A helical surface that mixes hydrocarbon with charge poses a double problem: a binder has to cover the greasy side chains while leaving their charged neighbours either a partner or access to water. The surface here belonged to the cell division protein ZapA from a Bacillota bacterium, and the binder was a nanobody. Nothing was measured experimentally; all structures and binding effects were computational predictions.

The target sequence was: MGEDRNKVNVRIFGEEYTLKGRANPEYIKEIAHYVDAIMQEIKERNPKLASTQVAVLAAVNIADLYFTSRWNEKGWAAREKGDDKPEGGEE

The starting nanobody was: EVQLVESGGGLVQAGGSLGLSCSASGLRVSVAVVGWYRQAPGKQREFVARINGFGSTGYADTVKGRFTISRDNAKNTVYLQMNSLKPEDTAVYYCSSRLLLFSEYWGQGTLVTVSS

Folding the sequences together gives this model.
């Protein structure tokens, strides 16, 4: 038998979830805490947003963090705008 | 209400070190992109360093190896440790915070003067 699946109870943006998977339970809790924190931050910046809109904006911001972290790792600062390029001035 | 308050600026001799702090209230530094920018008299504001919600950091080439950005989520504070300071580092240093598709927040700045 492979690794057993873990069950982790978390609260995200006021709702409770049981998440199942093979990942470390504390890691799953940390992920849930981060998602909860960014959703709360988004709601606080625009309290009129519906919960669905908050979730979409949270996903957009998480994707942005992912792509910009990958860009820095690859030296992507030389991208299109050129503003992140050191000296030289061309694209 | 959102506030970013920079502190730690002052006068320091070339080759010295100085630590800046950016204390945030009304927003979570743990999930935003927090950056340091500086503006010398008569010049445009320029990027110095940033840290994002994942802990990924970036630096301007002029400060790489000398400056270190870090974050303490429990204190809701971002730091800029500046070593091997040069007179060219003299500027007002600003902290900023942003989320994609939302307005940026800015502090009032703290003056750093590096004497030769």
């Amino acid at each position: 038998m492979g690794e057993d699946r873990n069950k982790v109870n978390v609260r995200i943006f006021g709702e409770e979830y049981t998440l199942k998977g093979r990942a470390n339970p504390e890691y799953i809790k940390e992920i849930a805490h981060y998602v909860d924190a960014i959703m709360q931050e988004i709601k606080e910046r625009n309290p009129k947003l519906a919960s669905t809109q908050v979730a979409v904006l949270a996903a957009v911001n998480i994707a942005d963090l992912y792509f910009t972290s990958r860009w820095n790792e690859k030296g992507w600062a030389a991208r299109e705008k050129g503003d992140d390029k050191p000296e030289g001035g061309e694209e | 209400e959102v506030q970013l308050v920079e502190s730690g600026g002052g006068l320091v001799q070339a080759g010295g070190s100085l630590g800046l702090s950016c204390s945030a209230s009304g927003l979570r530094v743990s999930v935003a992109v927090v950056g340091w920018y500086r503006q010398a008299p008569g010049k445009q504001r320029e990027f110095v360093a940033r840290i994002n919600g994942f802990g990924s950091t970036g630096y301007a080439d002029t400060v790489k190896g000398r400056f270190t950005i870090s974050r303490d989520n429990a204190k809701n504070t971002v730091y800029l440790q500046m070593n091997s300071l040069k007179p060219e580092d003299t500027a007002v240093y600003y902290c900023s915070s942003r989320l994609l598709l939302f307005s940026e927040y800015w502090g009032q700045g703290t003056l750093v003067t590096v004497s030769s």

Swaps always refer to the binder. The first, F102V, shortened a CDR3 side chain that lay against target I42, R45 and L57. Set against the starting design, the mutant was predicted to bind better, and it became the best design so far. Valine kept the same partners in a shifted pose, while binder G26 and S103 reached target R45. The smaller side chain may have let the loops settle more favourably.

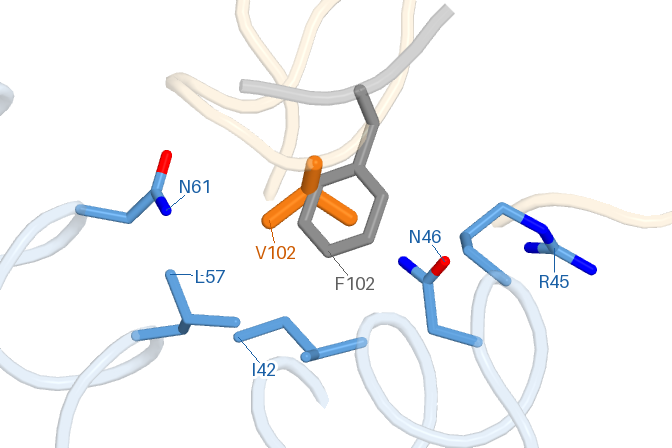
F102V is shown with the old side chain in gray, the new one in orange, and target residues including I42, R45 and L57 in blue. These views use one predicted model apiece and draw its polar contacts as dashes; only those that persist from model to model count as bonds in the text.

Next came L27W+V31L+F54H+S56Q. On the target, binder L27 had grazed E41 and R45, V31 had covered Y34, A37, I38 and E41, F54 had met Y34, L65 and Y66, and S56 had touched S69. Predicted binding went down. W27 packed more fully, but L31 and H54 lost partners and binder R28 lost its salt bridge to target E44, which probably outweighed the gain.

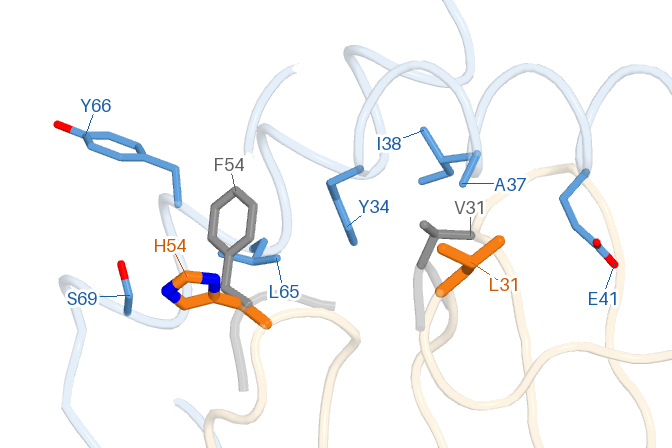
V31L and F54H are shown with target Y34, A37, I38, E41, L65 and Y66.

L27S+G53D+L100K+V102A replaced the lightly engaged L27 and G53, along with V102 and its contacts to target I42, R45 and L57. It also replaced L100, which rested on target D64 and made a backbone hydrogen bond to N61. Computed affinity declined sharply. The mutant could not be placed reliably, so no contacts could explain the loss.

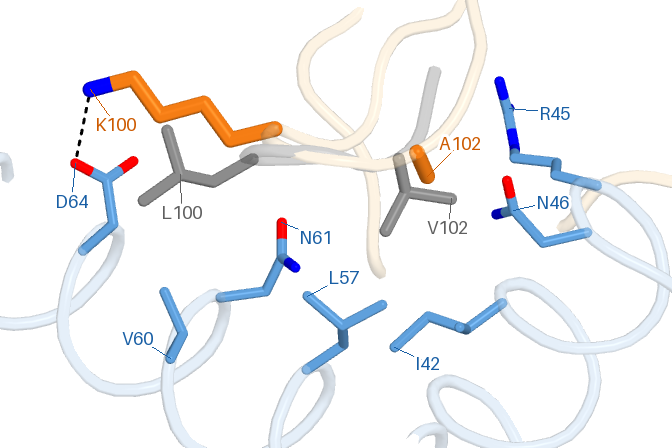
L100K and V102A are shown with target I42, R45, L57, N61 and D64.

G53Q+L99I+L100F+L101F changed L100 and both its neighbours: L99 had packed against target I38, E41 and N61, and L101 had brushed L57 and V60. G53 had skimmed target Y34 and L65. With these swaps, binding was expected to be much poorer. Q53 and F101 made firmer contact, but I99 kept only target E41, and CDR2 lost Y66 and S69. Branching nearer the backbone may have suited position 99 poorly, although that swap was not isolated.

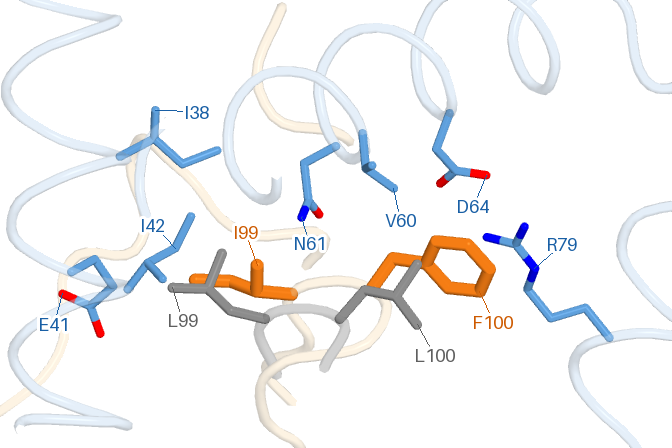
L100F and L99I are shown with target I38, E41, N61, D64 and R79.

S30D+Y59L+L100G+V102R removed the leucine beside target N61 and D64 and the valine beside I42, R45 and L57. Binder S30 had only grazed target Y34, and Y59 had no steady partner. Against the best design so far, predicted binding was far inferior. No dependable pose emerged, so repulsion between the new arginine and target R45 remained just one possibility.

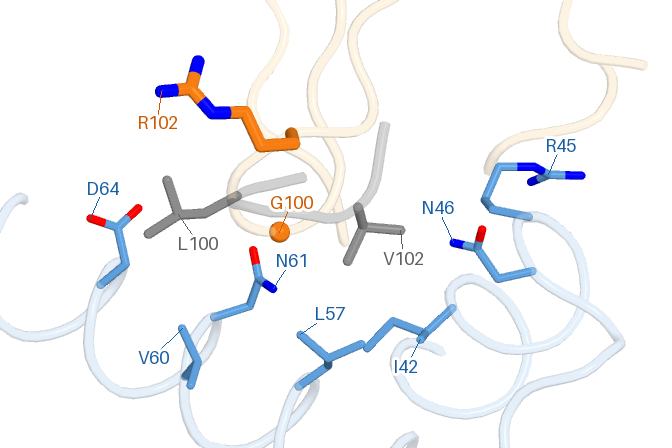
V102R and L100G are laid onto the earlier design's pose, near target I42, R45, L57, N61 and D64.

G53P+L101F altered residues in faint contact, G53 with target Y34 and L65, and L101 with L57 and V60. Modelled binding went up, and both swaps were kept. Proline now rested on target Y34 and L65, and phenylalanine on V60. This added nonpolar packing plausibly outweighed CDR2's lost contacts with target Y66 and S69, though neither swap could be credited alone.

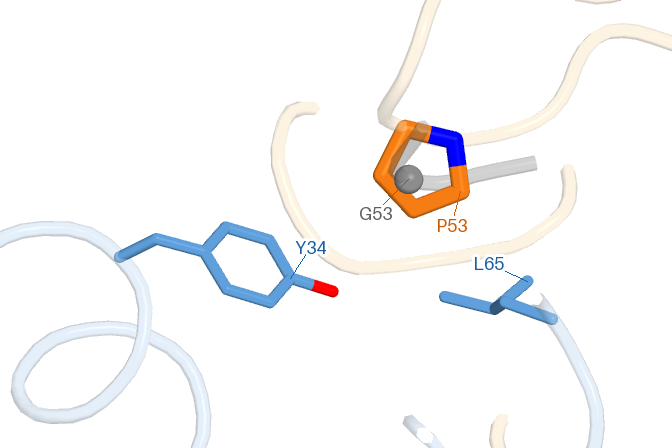
G53P is shown beside target Y34 and L65.

S103P replaced a serine that leaned on target R45. For this mutant, predicted affinity declined. Proline scarcely reached R45, binder Y105 lost that arginine, and binder V102 lost target L57. The rigid ring seemed to disturb CDR3 in this particular pose.

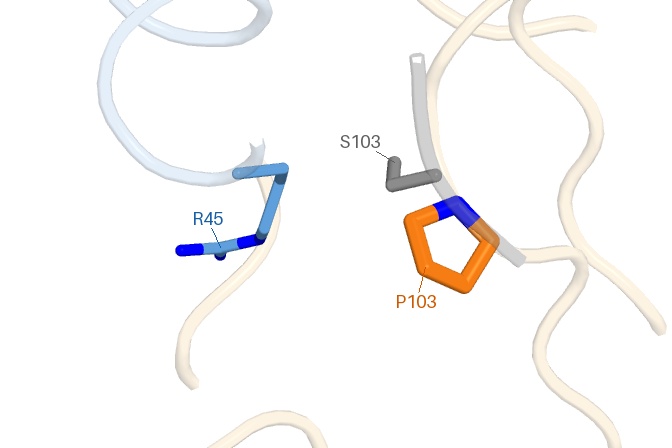
S103P is shown beside target R45.

In L27P+A32S+F54L+S103P, the old L27 had brushed target E41 and R45, A32 had no steady partner, F54 had covered target Y34 and L65, and S103 had met R45. Binding was expected to be better, and the whole set was carried forward. The pose shifted, placing P27 on target A37 and leaving L54 on L65. Binder P103 and S97 hydrogen-bonded to target R45, and L99 packed against it. The new pose probably accommodated a proline at 103 that had been unfavourable alone, a reminder that a swap's effect can depend on its neighbours.

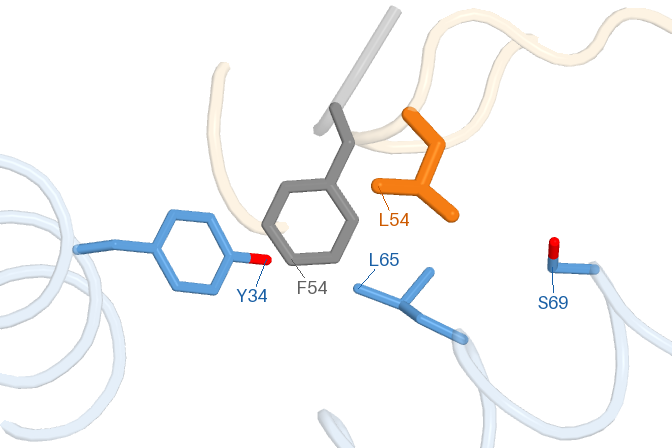
F54L is shown with target Y34, L65 and S69.

R28Y+V31W+N52S+V102D involved every CDR. R28 had formed salt bridges with target E41 and E44, V31 had covered the patch around A37, N52 had touched L65, and V102 had touched R45. Compared with the best design so far, computed binding was far weaker. Without a trustworthy pose, lost charge pairing and crowding by tryptophan were only candidate explanations.

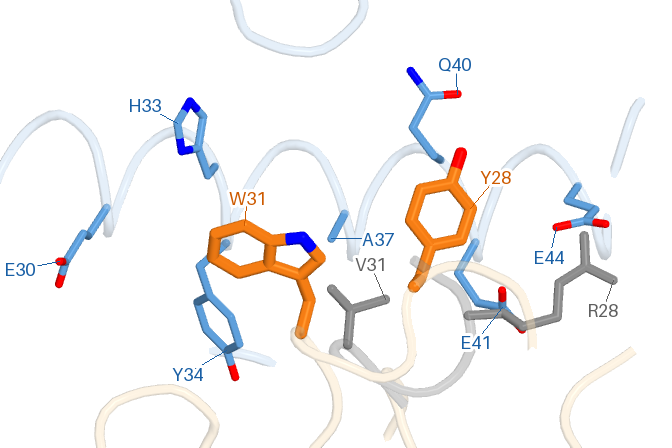
V31W and R28Y are shown with target Y34, A37, Q40, E41 and E44.

V102E put an acid in place of the valine lying against target R45. Predicted binding fell. Glutamate made no salt bridge with that arginine and merely grazed target N46, while binder L99 lost N61. A compact nonpolar group apparently served better here, since a nearby opposite charge helps little unless the geometry allows pairing.

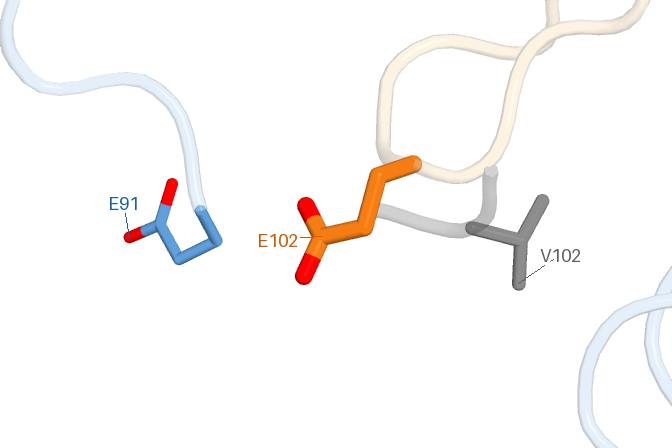
V102E is shown with target E91, the old binder laid onto the new pose.

R28Y, on its own, removed the arginine paired with target E41 and E44. Modelled affinity declined. Tyrosine packed against target A37, Q40 and E41, but the pose moved and binder P27 left A37. A neutral ring probably could not replace a positive charge facing these acids.

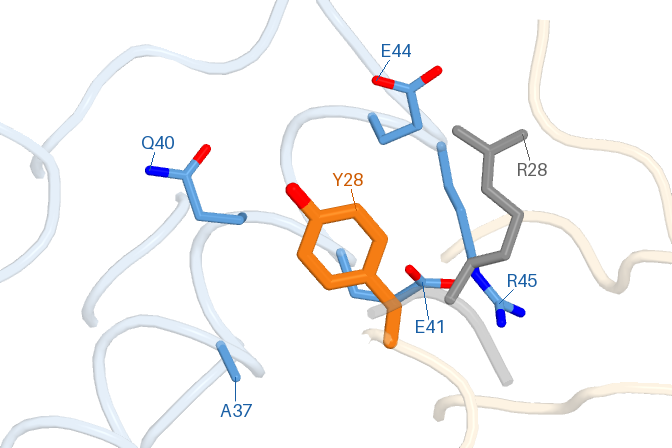
R28Y is shown with target A37, Q40, E41 and E44.

V34T changed a CDR1 valine with no lasting target contact. Binding was expected to be comparable, and the swap was not kept. Threonine also stayed out of the interface, which likely explained the indifference, despite some rearranged contacts at binder P27 and R28.

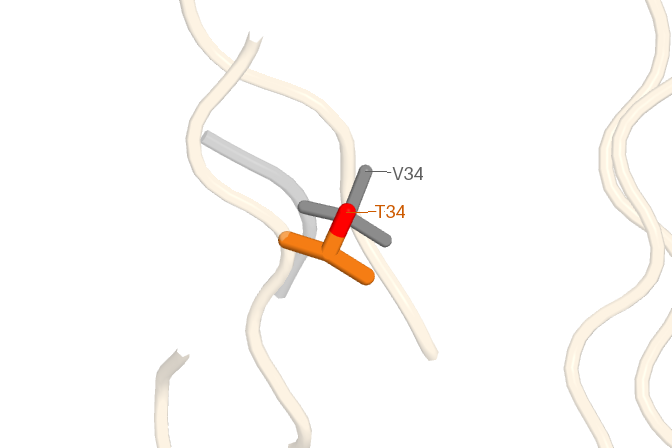
V34T is shown with no target residue close enough to draw.

P103G replaced the proline that both packed against target R45 and made a backbone hydrogen bond to it. Set against the best design so far, the mutant was inferior in predicted binding. Glycine kept the hydrogen bond but lost the packing, and the pose shifted. The ring's surface or its stiffness presumably mattered in this setting.

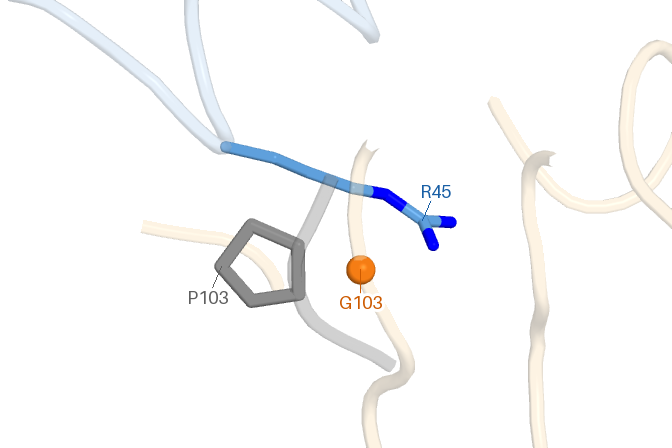
P103G is shown beside target R45.

V33T+R50S altered positions that, by this stage, had no steady contact with the target. Computed binding stayed put, and the swaps were left behind. Neither new residue found a partner, so there was probably little to gain or lose.

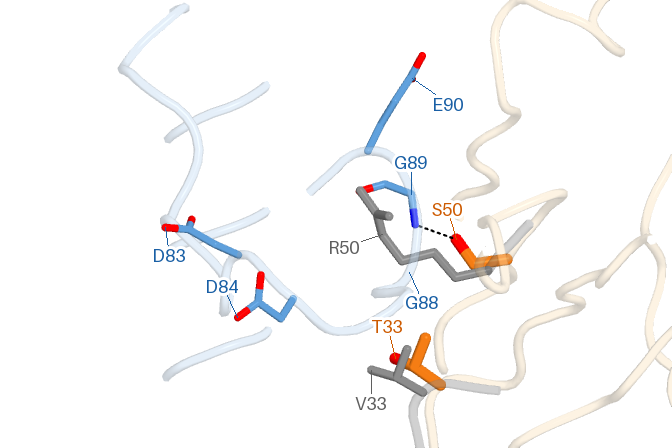
R50S and V33T are shown with target D83, D84 and E90.

P27L+L100F exchanged the proline on target A37 and the leucine on N61 and D64. Predicted affinity dropped steeply. L27 gave up A37 and only skimmed target E41 and R45, while F100 kept leucine's partners. Lost proline packing or an awkward aromatic fit may have contributed, but the contacts did not explain so large a fall.

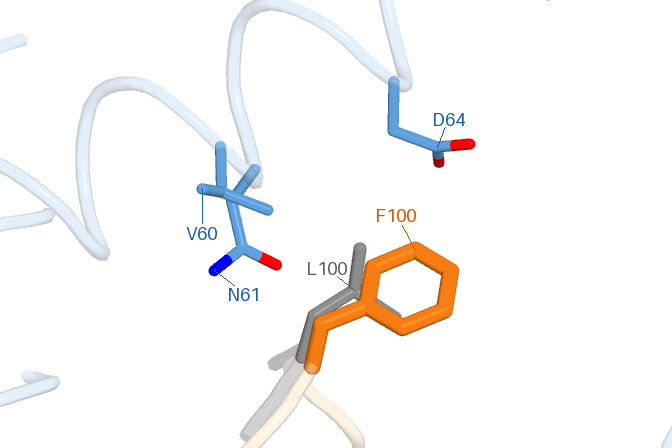
L100F is shown with target V60, N61 and D64.

In V31Q+N52H+L54I+L100P, the old V31 had covered target Y34, A37, I38 and E41, N52 and L54 had shared L65, and L100 had met N61 and D64. Binding was expected to be much poorer. In a shifted pose, H52 gained hydrogen bonds around target T68 and P100 kept leucine's partners, but Q31 retained only Y34 and binder R28 lost E41. The new contacts seemingly failed to make up for loosening CDR1.

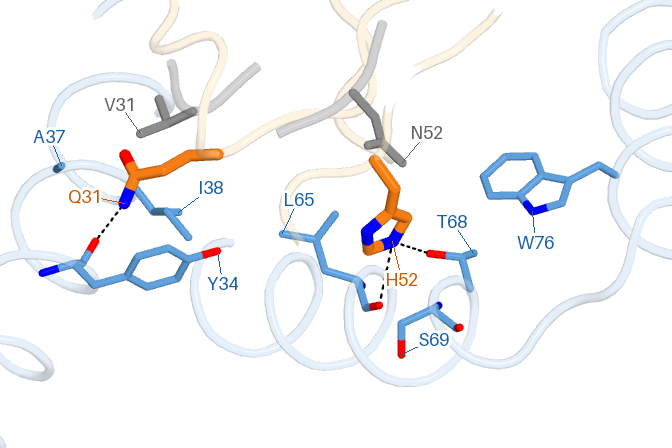
V31Q and N52H are shown with target Y34, A37, L65, T68, S69 and W76.

The best design overall carried L27P+A32S+G53P+F54L+L101F+V102 in place of the original phenylalanine, together with S103P. It was predicted to bind far better than the start, with moderate confidence in its modelled interface.

Its sequence was: EVQLVESGGGLVQAGGSLGLSCSASGPRVSVSVVGWYRQAPGKQREFVARINPLGSTGYADTVKGRFTISRDNAKNTVYLQMNSLKPEDTAVYYCSSRLLFVPEYWGQGTLVTVSS

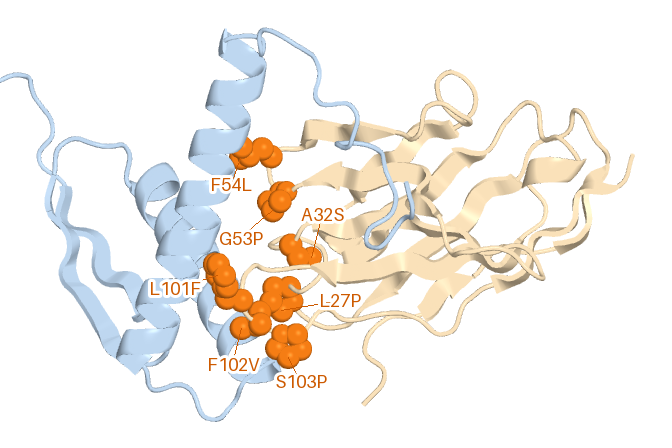
The final complex is shown with the target in pale blue, the binder in pale orange, and side chains that differ from the start as orange spheres.

Taken together, the predictions favoured a binder that surrounded target R45 with hydrogen bonds from S97 and P103 and packing from L99, V102, P103 and Y105. Single swaps supported a compact nonpolar residue at binder position 102, a positive arginine at 28 facing target E41 and E44, and proline at 103, though only once the accompanying swaps were present.

The remaining preferences rested on combined swaps and were less certain. They pointed to a small hydrophobic residue at binder 31 against target Y34, A37 and I38, prolines at 27 and 53 against target A37 and L65 respectively, leucines at 99 and 100 around target N61, and phenylalanine at 101 over target L57 and V60. The predictions argued against charge or a bulky ring at 102, tyrosine at 28, glycine at 103 and larger residues at 31. Every mutant that replaced L100 fared far worse, although none replaced it alone, while the swaps confined to positions outside the interface made no clear difference.